# A nanobody against a DUF7718 protein, one substitution at a time

Our target is a bacterial DUF7718 domain-containing protein, and the sequence here may be just one domain of it.

Target sequence: MRTVEFRRLLDDENALRVRFGLESGQVVEFVVQLECIFENRWVAVIRYDTAHGFAHCDRLHPYEPTLKTRIETRNYNEALTVALNDLGTHWQDYRNRYERWLNQR

The site spans strands, helices and loops. Our binder is a nanobody that approaches it with all three CDR loops.

Starting design: EVQLVESGGGLVQTGDSLRLSCAASGSGFILMTIAWFRQAPGKQRELVARVLLGNDATYADFAKVRFTISRDTAKQTVYLQMSSLRPEDTAVYYCAVLDFGKLYWGQGTQVTVSS

Predicted complex (target, then binder):
Amino acid sequence: MRTVEFRRLLDDENALRVRFGLESGQVVEFVVQLECIFENRWVAVIRYDTAHGFAHCDRLHPYEPTLKTRIETRNYNEALTVALNDLGTHWQDYRNRYERWLNQR
Amino acid sequence: EVQLVESGGGLVQTGDSLRLSCAASGSGFILMTIAWFRQAPGKQRELVARVLLGNDATYADFAKVRFTISRDTAKQTVYLQMSSLRPEDTAVYYCAVLDFGKLYWGQGTQVTVSS
Repeated sequence: MRTVEFRRLLDDENALRVRFGLESGQVVEFVVQLECIFENRWVAVIRYDTAHGFAHCDRLHPYEPTLKTRIETRNYNEALTVALNDLGTHWQDYRNRYERWLNQR
Repeated sequence: EVQLVESGGGLVQTGDSLRLSCAASGSGFILMTIAWFRQAPGKQRELVARVLLGNDATYADFAKVRFTISRDTAKQTVYLQMSSLRPEDTAVYYCAVLDFGKLYWGQGTQVTVSS
């Protein structure tokens, strides 16, 4: 298995952490995580990964349990592509949602 | 920013083969979703083929048999190999890249297939 890992800054306070493994040109595992700065600390906000043997999206919440949603695609190549494009497109919405939750009560 | 340079279009005859190239600049090429679209005069732009990581490709029905999409990561280039060309394949062919949720288009390259 060949592993690729890197961190891509979206701006000064927001980043995607990406890790994936390849076997024979196929993705066999991955993690894509949106990380945002709140109060000078990097916080994971939403994560796509293949832990537990299937692709899923974890909605992270500061005070509530993680909501896990299964991702249905042809294969992990497509699941990883969905993850990168979802977080690349909507990271501001996800950050804003998490920030609203942080400020509740 | 992703920059795209398409090449390989031209005038060919029915039955000929032609290879289109799309050179994509930018970090993270291996993770880009790259596609070819085409637009014939008076018609809507339509998907021809799409490639994900590793050459995991999908094709429109009209392209499944005659066209092959592939990528060369070392050259940061995606190819569309077209064979058994027909006059109805005449169109402007566009490269499109989706990179971390942002969509980029090439300028297009004209393919003309004569009888």

We number sequentially along each chain, with no antibody numbering scheme. The target's strands present F6, R8, L16, F20 and V27, its helices N77, E78, T81, L84, N85 and T89, and its loops G25, R74 and N75.

All structures and outcomes here come from computation, and none from experiment. Each mutant is made from the template, our best design so far, and compared with it.

## L31F

We begin in CDR1, where the binder's L31 rests against the target's F6, F20 and L84. Predicted binding after L31F is much weaker. The modelling finds no reliable placement for this mutant, so we have no new contacts to read. Phenylalanine is still hydrophobic, but its broad, rigid ring may not fit the space that leucine fills.

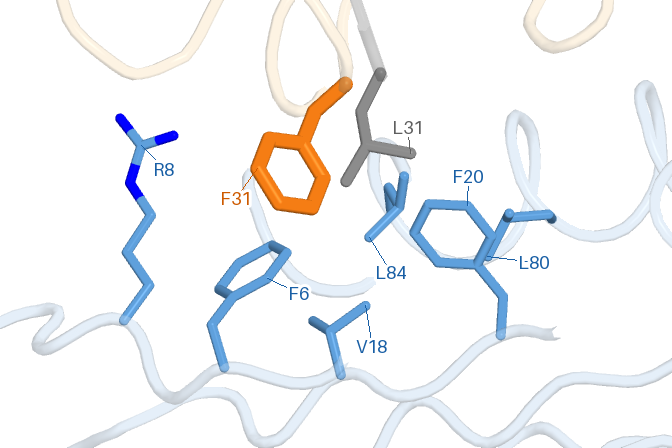
L31F overlaid on the template's pose near the target's F6, F20 and L84, with the old side chain gray, the new one orange and target residues blue, as in all close-ups. Dashes in these pictures mark polar contacts in a single prediction; the text goes by what most predictions agree on, which may be fewer bonds.

## L52F

Now try the same exchange in CDR2, where the binder's L52 lies against E78 and T81 on a target helix. With L52F, modelled binding is worse than the template's. Again the placement is uncertain. Leucine can lean on the carbon atoms of these polar residues, and a ring is plausibly too bulky to do so here.

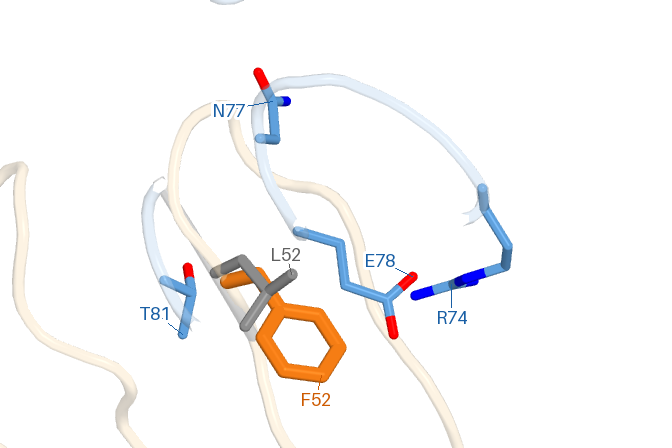
L52F beside the target's E78 and T81.

## D99H

In CDR3, the binder's D99 forms a salt bridge with the target's R8. The predicted effect of D99H on binding is strongly negative, and no dependable complex emerges. Histidine can hydrogen bond, but it is mostly neutral, so the likely cost is the negative charge that pairs with arginine.

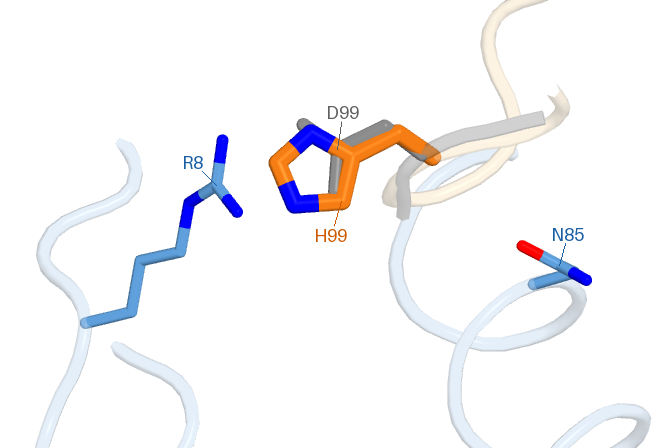
D99H overlaid on the template's pose near the target's R8 and N85.

## L98P

Next door, the binder's L98 touches the target's N85. After L98P, binding is expected to be far weaker, and we cannot trust the modelled arrangement. Proline offers less reach, removes a backbone NH and restricts the chain, which could distort CDR3. We cannot separate that from the loss of leucine's own contact.

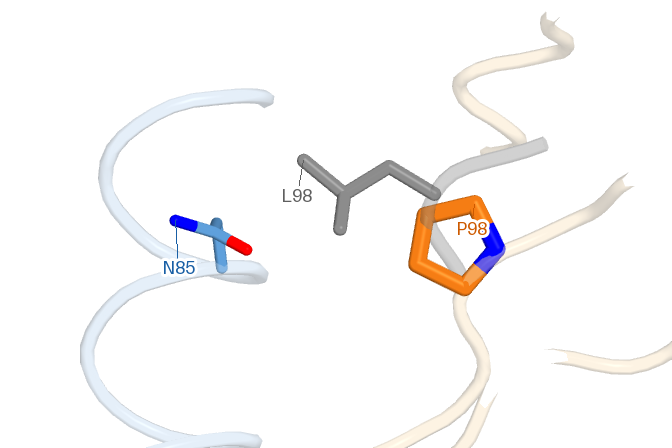
L98P next to the target's N85.

## G54A

Back in CDR2, the binder's G54 only grazes the target's G25. With G54A, predicted binding is better than the template's. Alanine now sits against G25. A glycine on the target leaves room for a close approach, and the added methyl group probably fills that small gap; it may also steady the loop. We carry G54A forward in our new template.

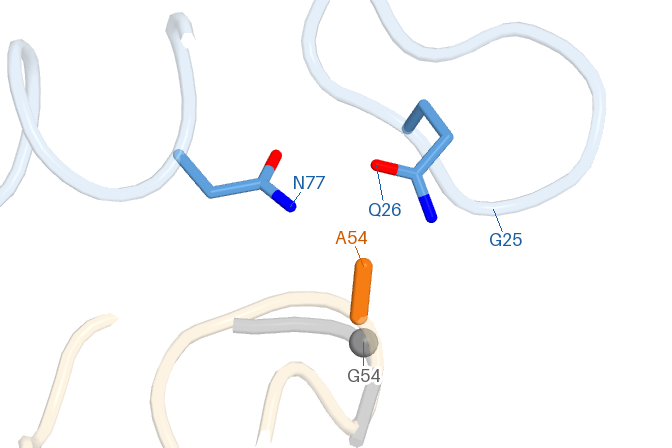
G54A near the target's G25, Q26 and N77.

## L53Q

Its neighbour, the binder's L53, contacts the target's F20 and V27. The computed effect of L53Q on binding is strongly negative, with no convincing fit to the target. Glutamine is roughly leucine's size but ends in a polar amide. That amide would probably give up water without finding hydrogen-bond partners on these nonpolar side chains.

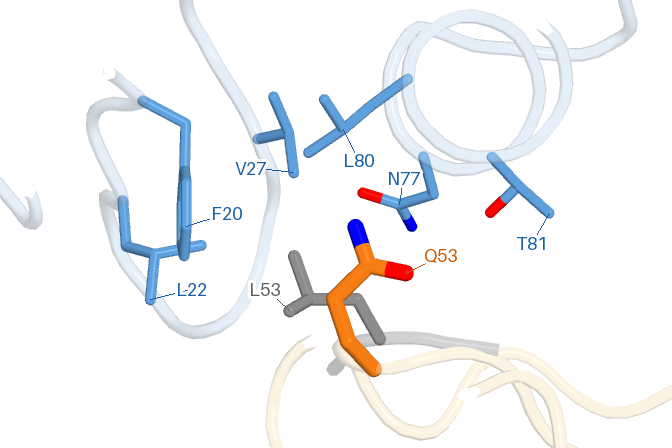
L53Q overlaid on the template's pose near the target's F20 and V27.

## G101P

In CDR3, the binder's G101 hydrogen bonds through its backbone to the target's N85 and T89. Predicted binding after G101P is much weaker, and the complex cannot be placed with confidence. Proline has no backbone NH to donate, and it replaces the most flexible residue with the most constrained. A likely explanation is that the backbone can no longer meet the helix as before.

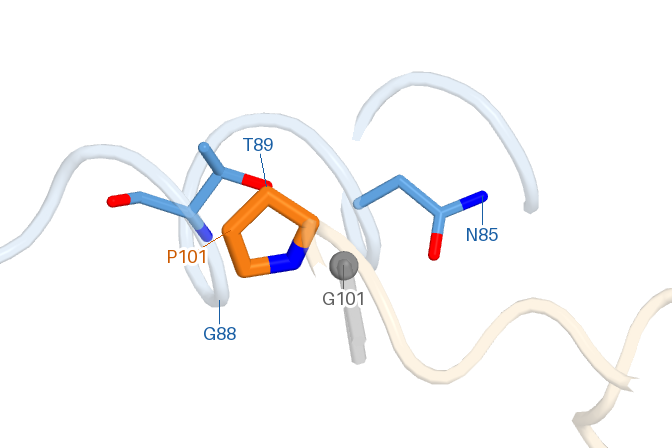
G101P overlaid on the template's pose near the target's N85, G88 and T89.

## G101N

What about asparagine in place of that same glycine, with its backbone bonds to N85 and T89? Modelled binding with G101N is far worse than the template's, again without a reliable arrangement. Asparagine keeps the NH and tolerates some of glycine's unusual backbone angles. So a missing donor cannot explain both mutants, and the side chain itself may be in the way.

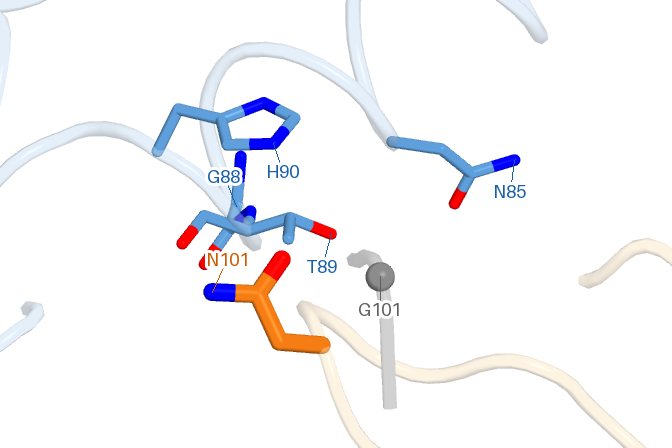
G101N overlaid on the template's pose near the target's N85, G88, T89 and H90.

## D99G

We return to the binder's D99 and its salt bridge to the target's R8, this time removing the side chain. The predicted effect of D99G is strongly negative, and the binding geometry is unresolved. Glycine cannot crowd anything, though it may loosen the loop. What it shares with histidine is the lack of a negative charge, our simplest explanation for both.

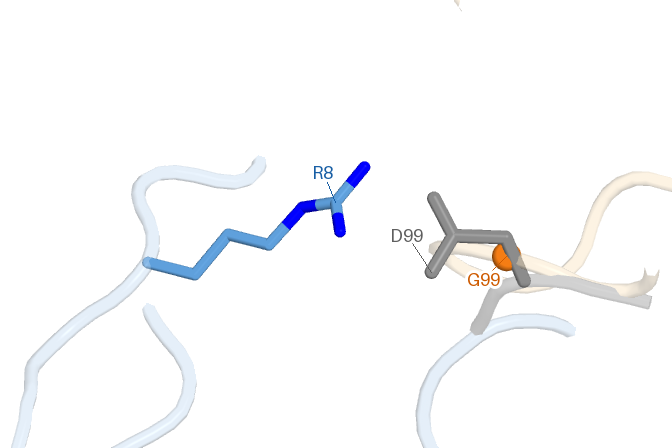
D99G overlaid on the template's pose near the target's R8.

## D56Y

The binder's D56, in CDR2, makes a salt bridge with the target's R74, hydrogen bonds to N75 and N77, and nestles against N77. After D56Y, computed binding is much weaker.

Tyrosine touches both asparagines and keeps the hydrogen bond to N75, but the salt bridge and the bond to N77 are gone. Elsewhere, the binder's L53 gains a backbone hydrogen bond to N77, its A54 reaches the target's L22, and its R50 is no longer close to the like-charged R74. The binder's F100 loses the target's F6. The gains apparently cannot replace a compact carboxylate matched to this polar corner.

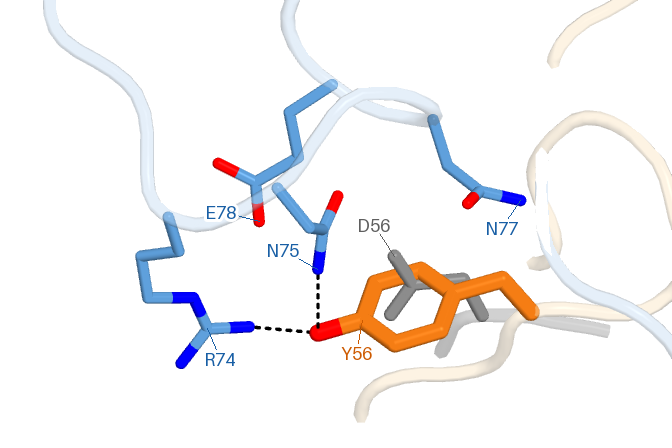
D56Y among the target's R74, N75, N77 and E78.

## G101L

Here we put leucine at the binder's G101, whose backbone bonds to the target's N85 and T89. Binding with G101L is predicted to be far worse than the template's, and no credible complex results. Rigid, polar and hydrophobic replacements all fare alike. We can infer that this position needs glycine's small size, its backbone freedom, or both.

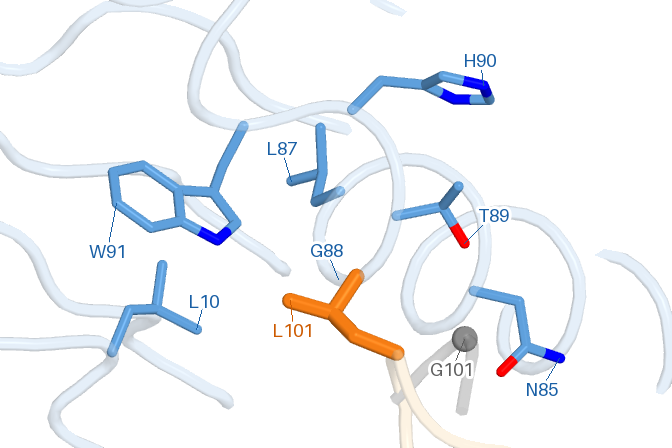
G101L overlaid on the template's pose near the target's N85, G88, T89 and W91.

## A54V

The binder's A54 sits against the target's G25, and valine makes it larger. The predicted effect of A54V on binding is about neutral. Valine keeps the G25 contact, while over in CDR3 the binder's G101 loses its backbone bond to T89. A methyl group seems to supply most of what this spot rewards, with some extra bulk tolerated. The template keeps alanine.

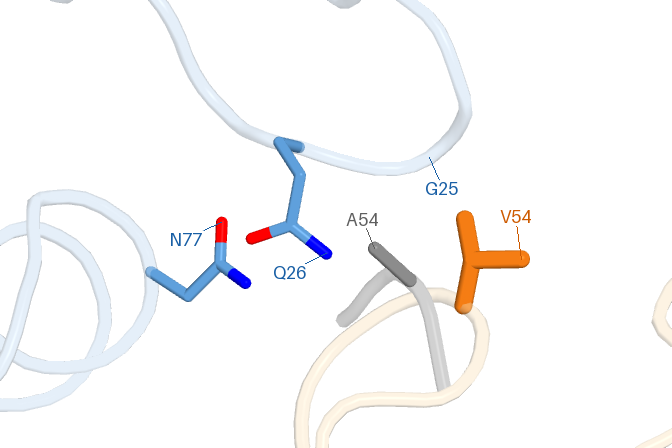
A54V near the target's G25, Q26 and N77.

## R50S

The binder's R50, in CDR2, has mixed surroundings: it forms a salt bridge with the target's E78 but lies near the positive R74. Modelled binding after R50S is much weaker, with no trustworthy placement. Serine would remove the repulsion and the attraction together. Perhaps the E78 pairing matters more, or the long arginine side chain helps support the binder's own surface.

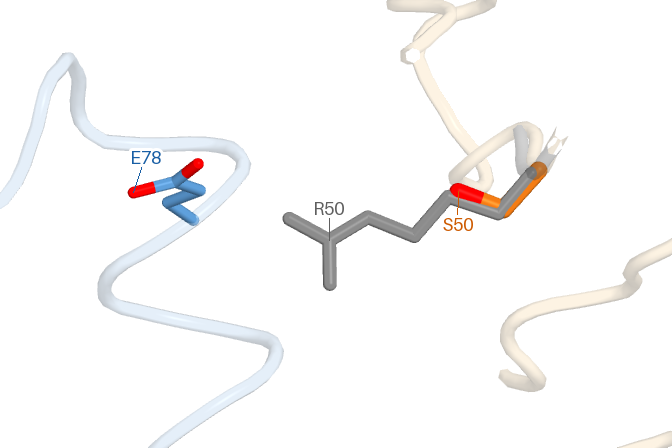
R50S overlaid on the template's pose near the target's E78.

## G28Y

In CDR1, the binder's G28 makes no consistent contact with the target. With G28Y, predicted binding is better than the template's. Tyrosine reaches the target's F6, which the binder's L31 and F100 also touch. The ring probably extends this hydrophobic cluster at its edge, where a hydroxyl could stay in water. G28Y joins G54A in the template.

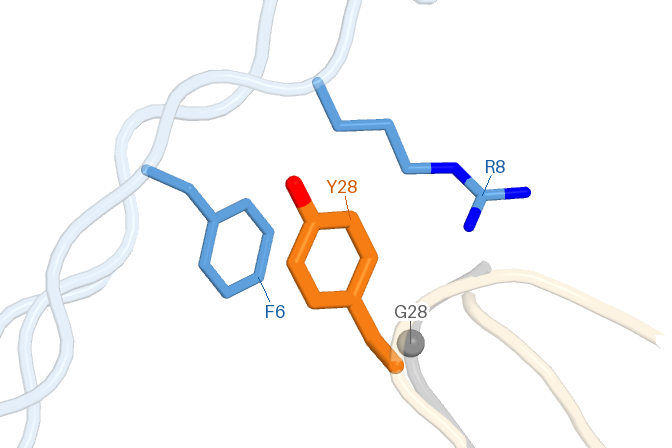
G28Y beside the target's F6 and R8.

## L31N

Now we make the binder's L31, set against the target's F6, F20 and L84, polar. The computed effect of L31N is strongly negative, and the mutant has no dependable placement. Asparagine is branched like leucine, but its amide is a poor partner for these hydrocarbon side chains. Together with L31F, this suggests the pocket selects for both shape and hydrophobicity.

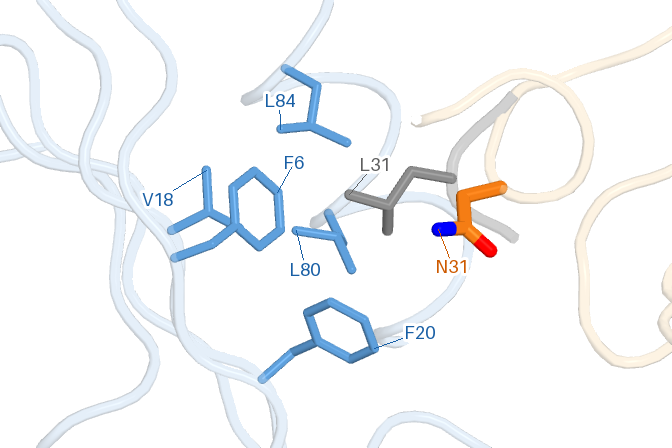
L31N overlaid on the template's pose near the target's F6, F20 and L84.

## Y28L

The binder's Y28 leans on the target's F6, and we exchange it for leucine. Predicted binding after Y28L is weaker. Leucine still touches F6. Elsewhere, the binder's A54 regains contact with G25 and its F100 gains a backbone bond to N85, but D99 loses its salt bridge to R8. An aromatic ring may suit F6 better, or the lost bridge may be responsible; the contacts cannot tell us which. Tyrosine stays.

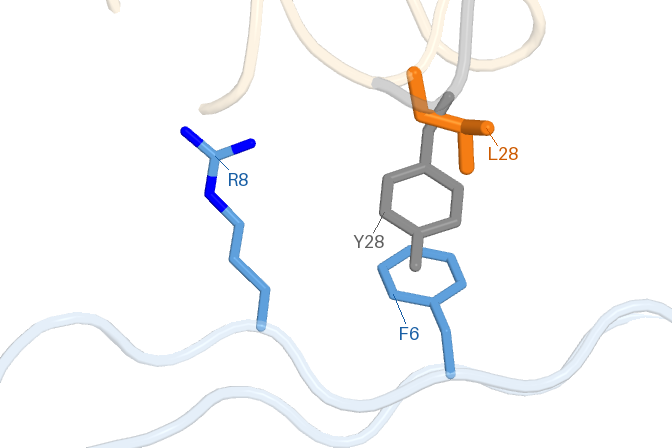
Y28L beside the target's F6 and R8.

## The resulting design

Our best design carries G28Y and G54A.

Final sequence: EVQLVESGGGLVQTGDSLRLSCAASGSYFILMTIAWFRQAPGKQRELVARVLLANDATYADFAKVRFTISRDTAKQTVYLQMSSLRPEDTAVYYCAVLDFGKLYWGQGTQVTVSS

Its predicted binding is far better than that of the starting design, although confidence in the modelled interface is only moderate. Some contacts shift in this model: the binder's A54 lies against Q26, its L53 touches V27 and N77, and its R50 remains near R74 without a clear salt bridge to E78.

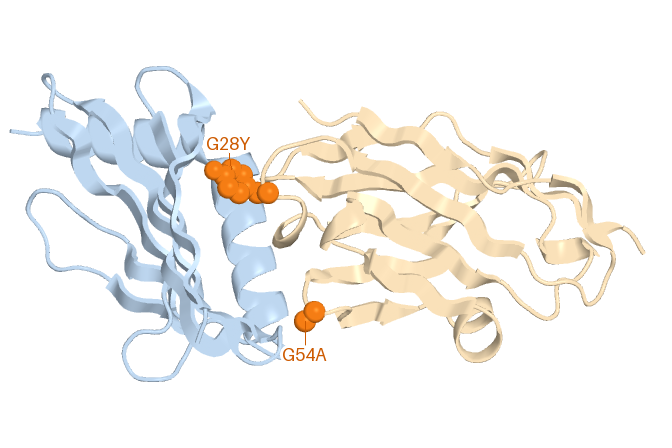
The whole final complex, with the target pale blue, the binder pale orange and the side chains that differ from the start as orange spheres.

## What this target wants

The predictions favor covering the target's hydrophobic patch around F6, F20 and L84 with leucine at binder position 31 and tyrosine at 28. The binder's F100 also contacts F6, R8, L16 and L84, though no mutant tests it. They favor leucines at 52, 53 and 98, and a small nonpolar residue, alanine or valine, at 54.

Around that core, they favor aspartates at binder positions 56 and 99, facing the target's R74 and R8, and arginine at 50, though its role is less clear. Position 101 is best left as glycine, with its backbone against N85 and T89.

They argue against phenylalanine at 31 or 52, polar amides at 31 or 53, proline at 98, a side chain at 101, and removing the charges at 50, 56 or 99. Both predicted gains come from giving a side chain to a glycine that makes little or no contact, while leaving the established contact residues in place.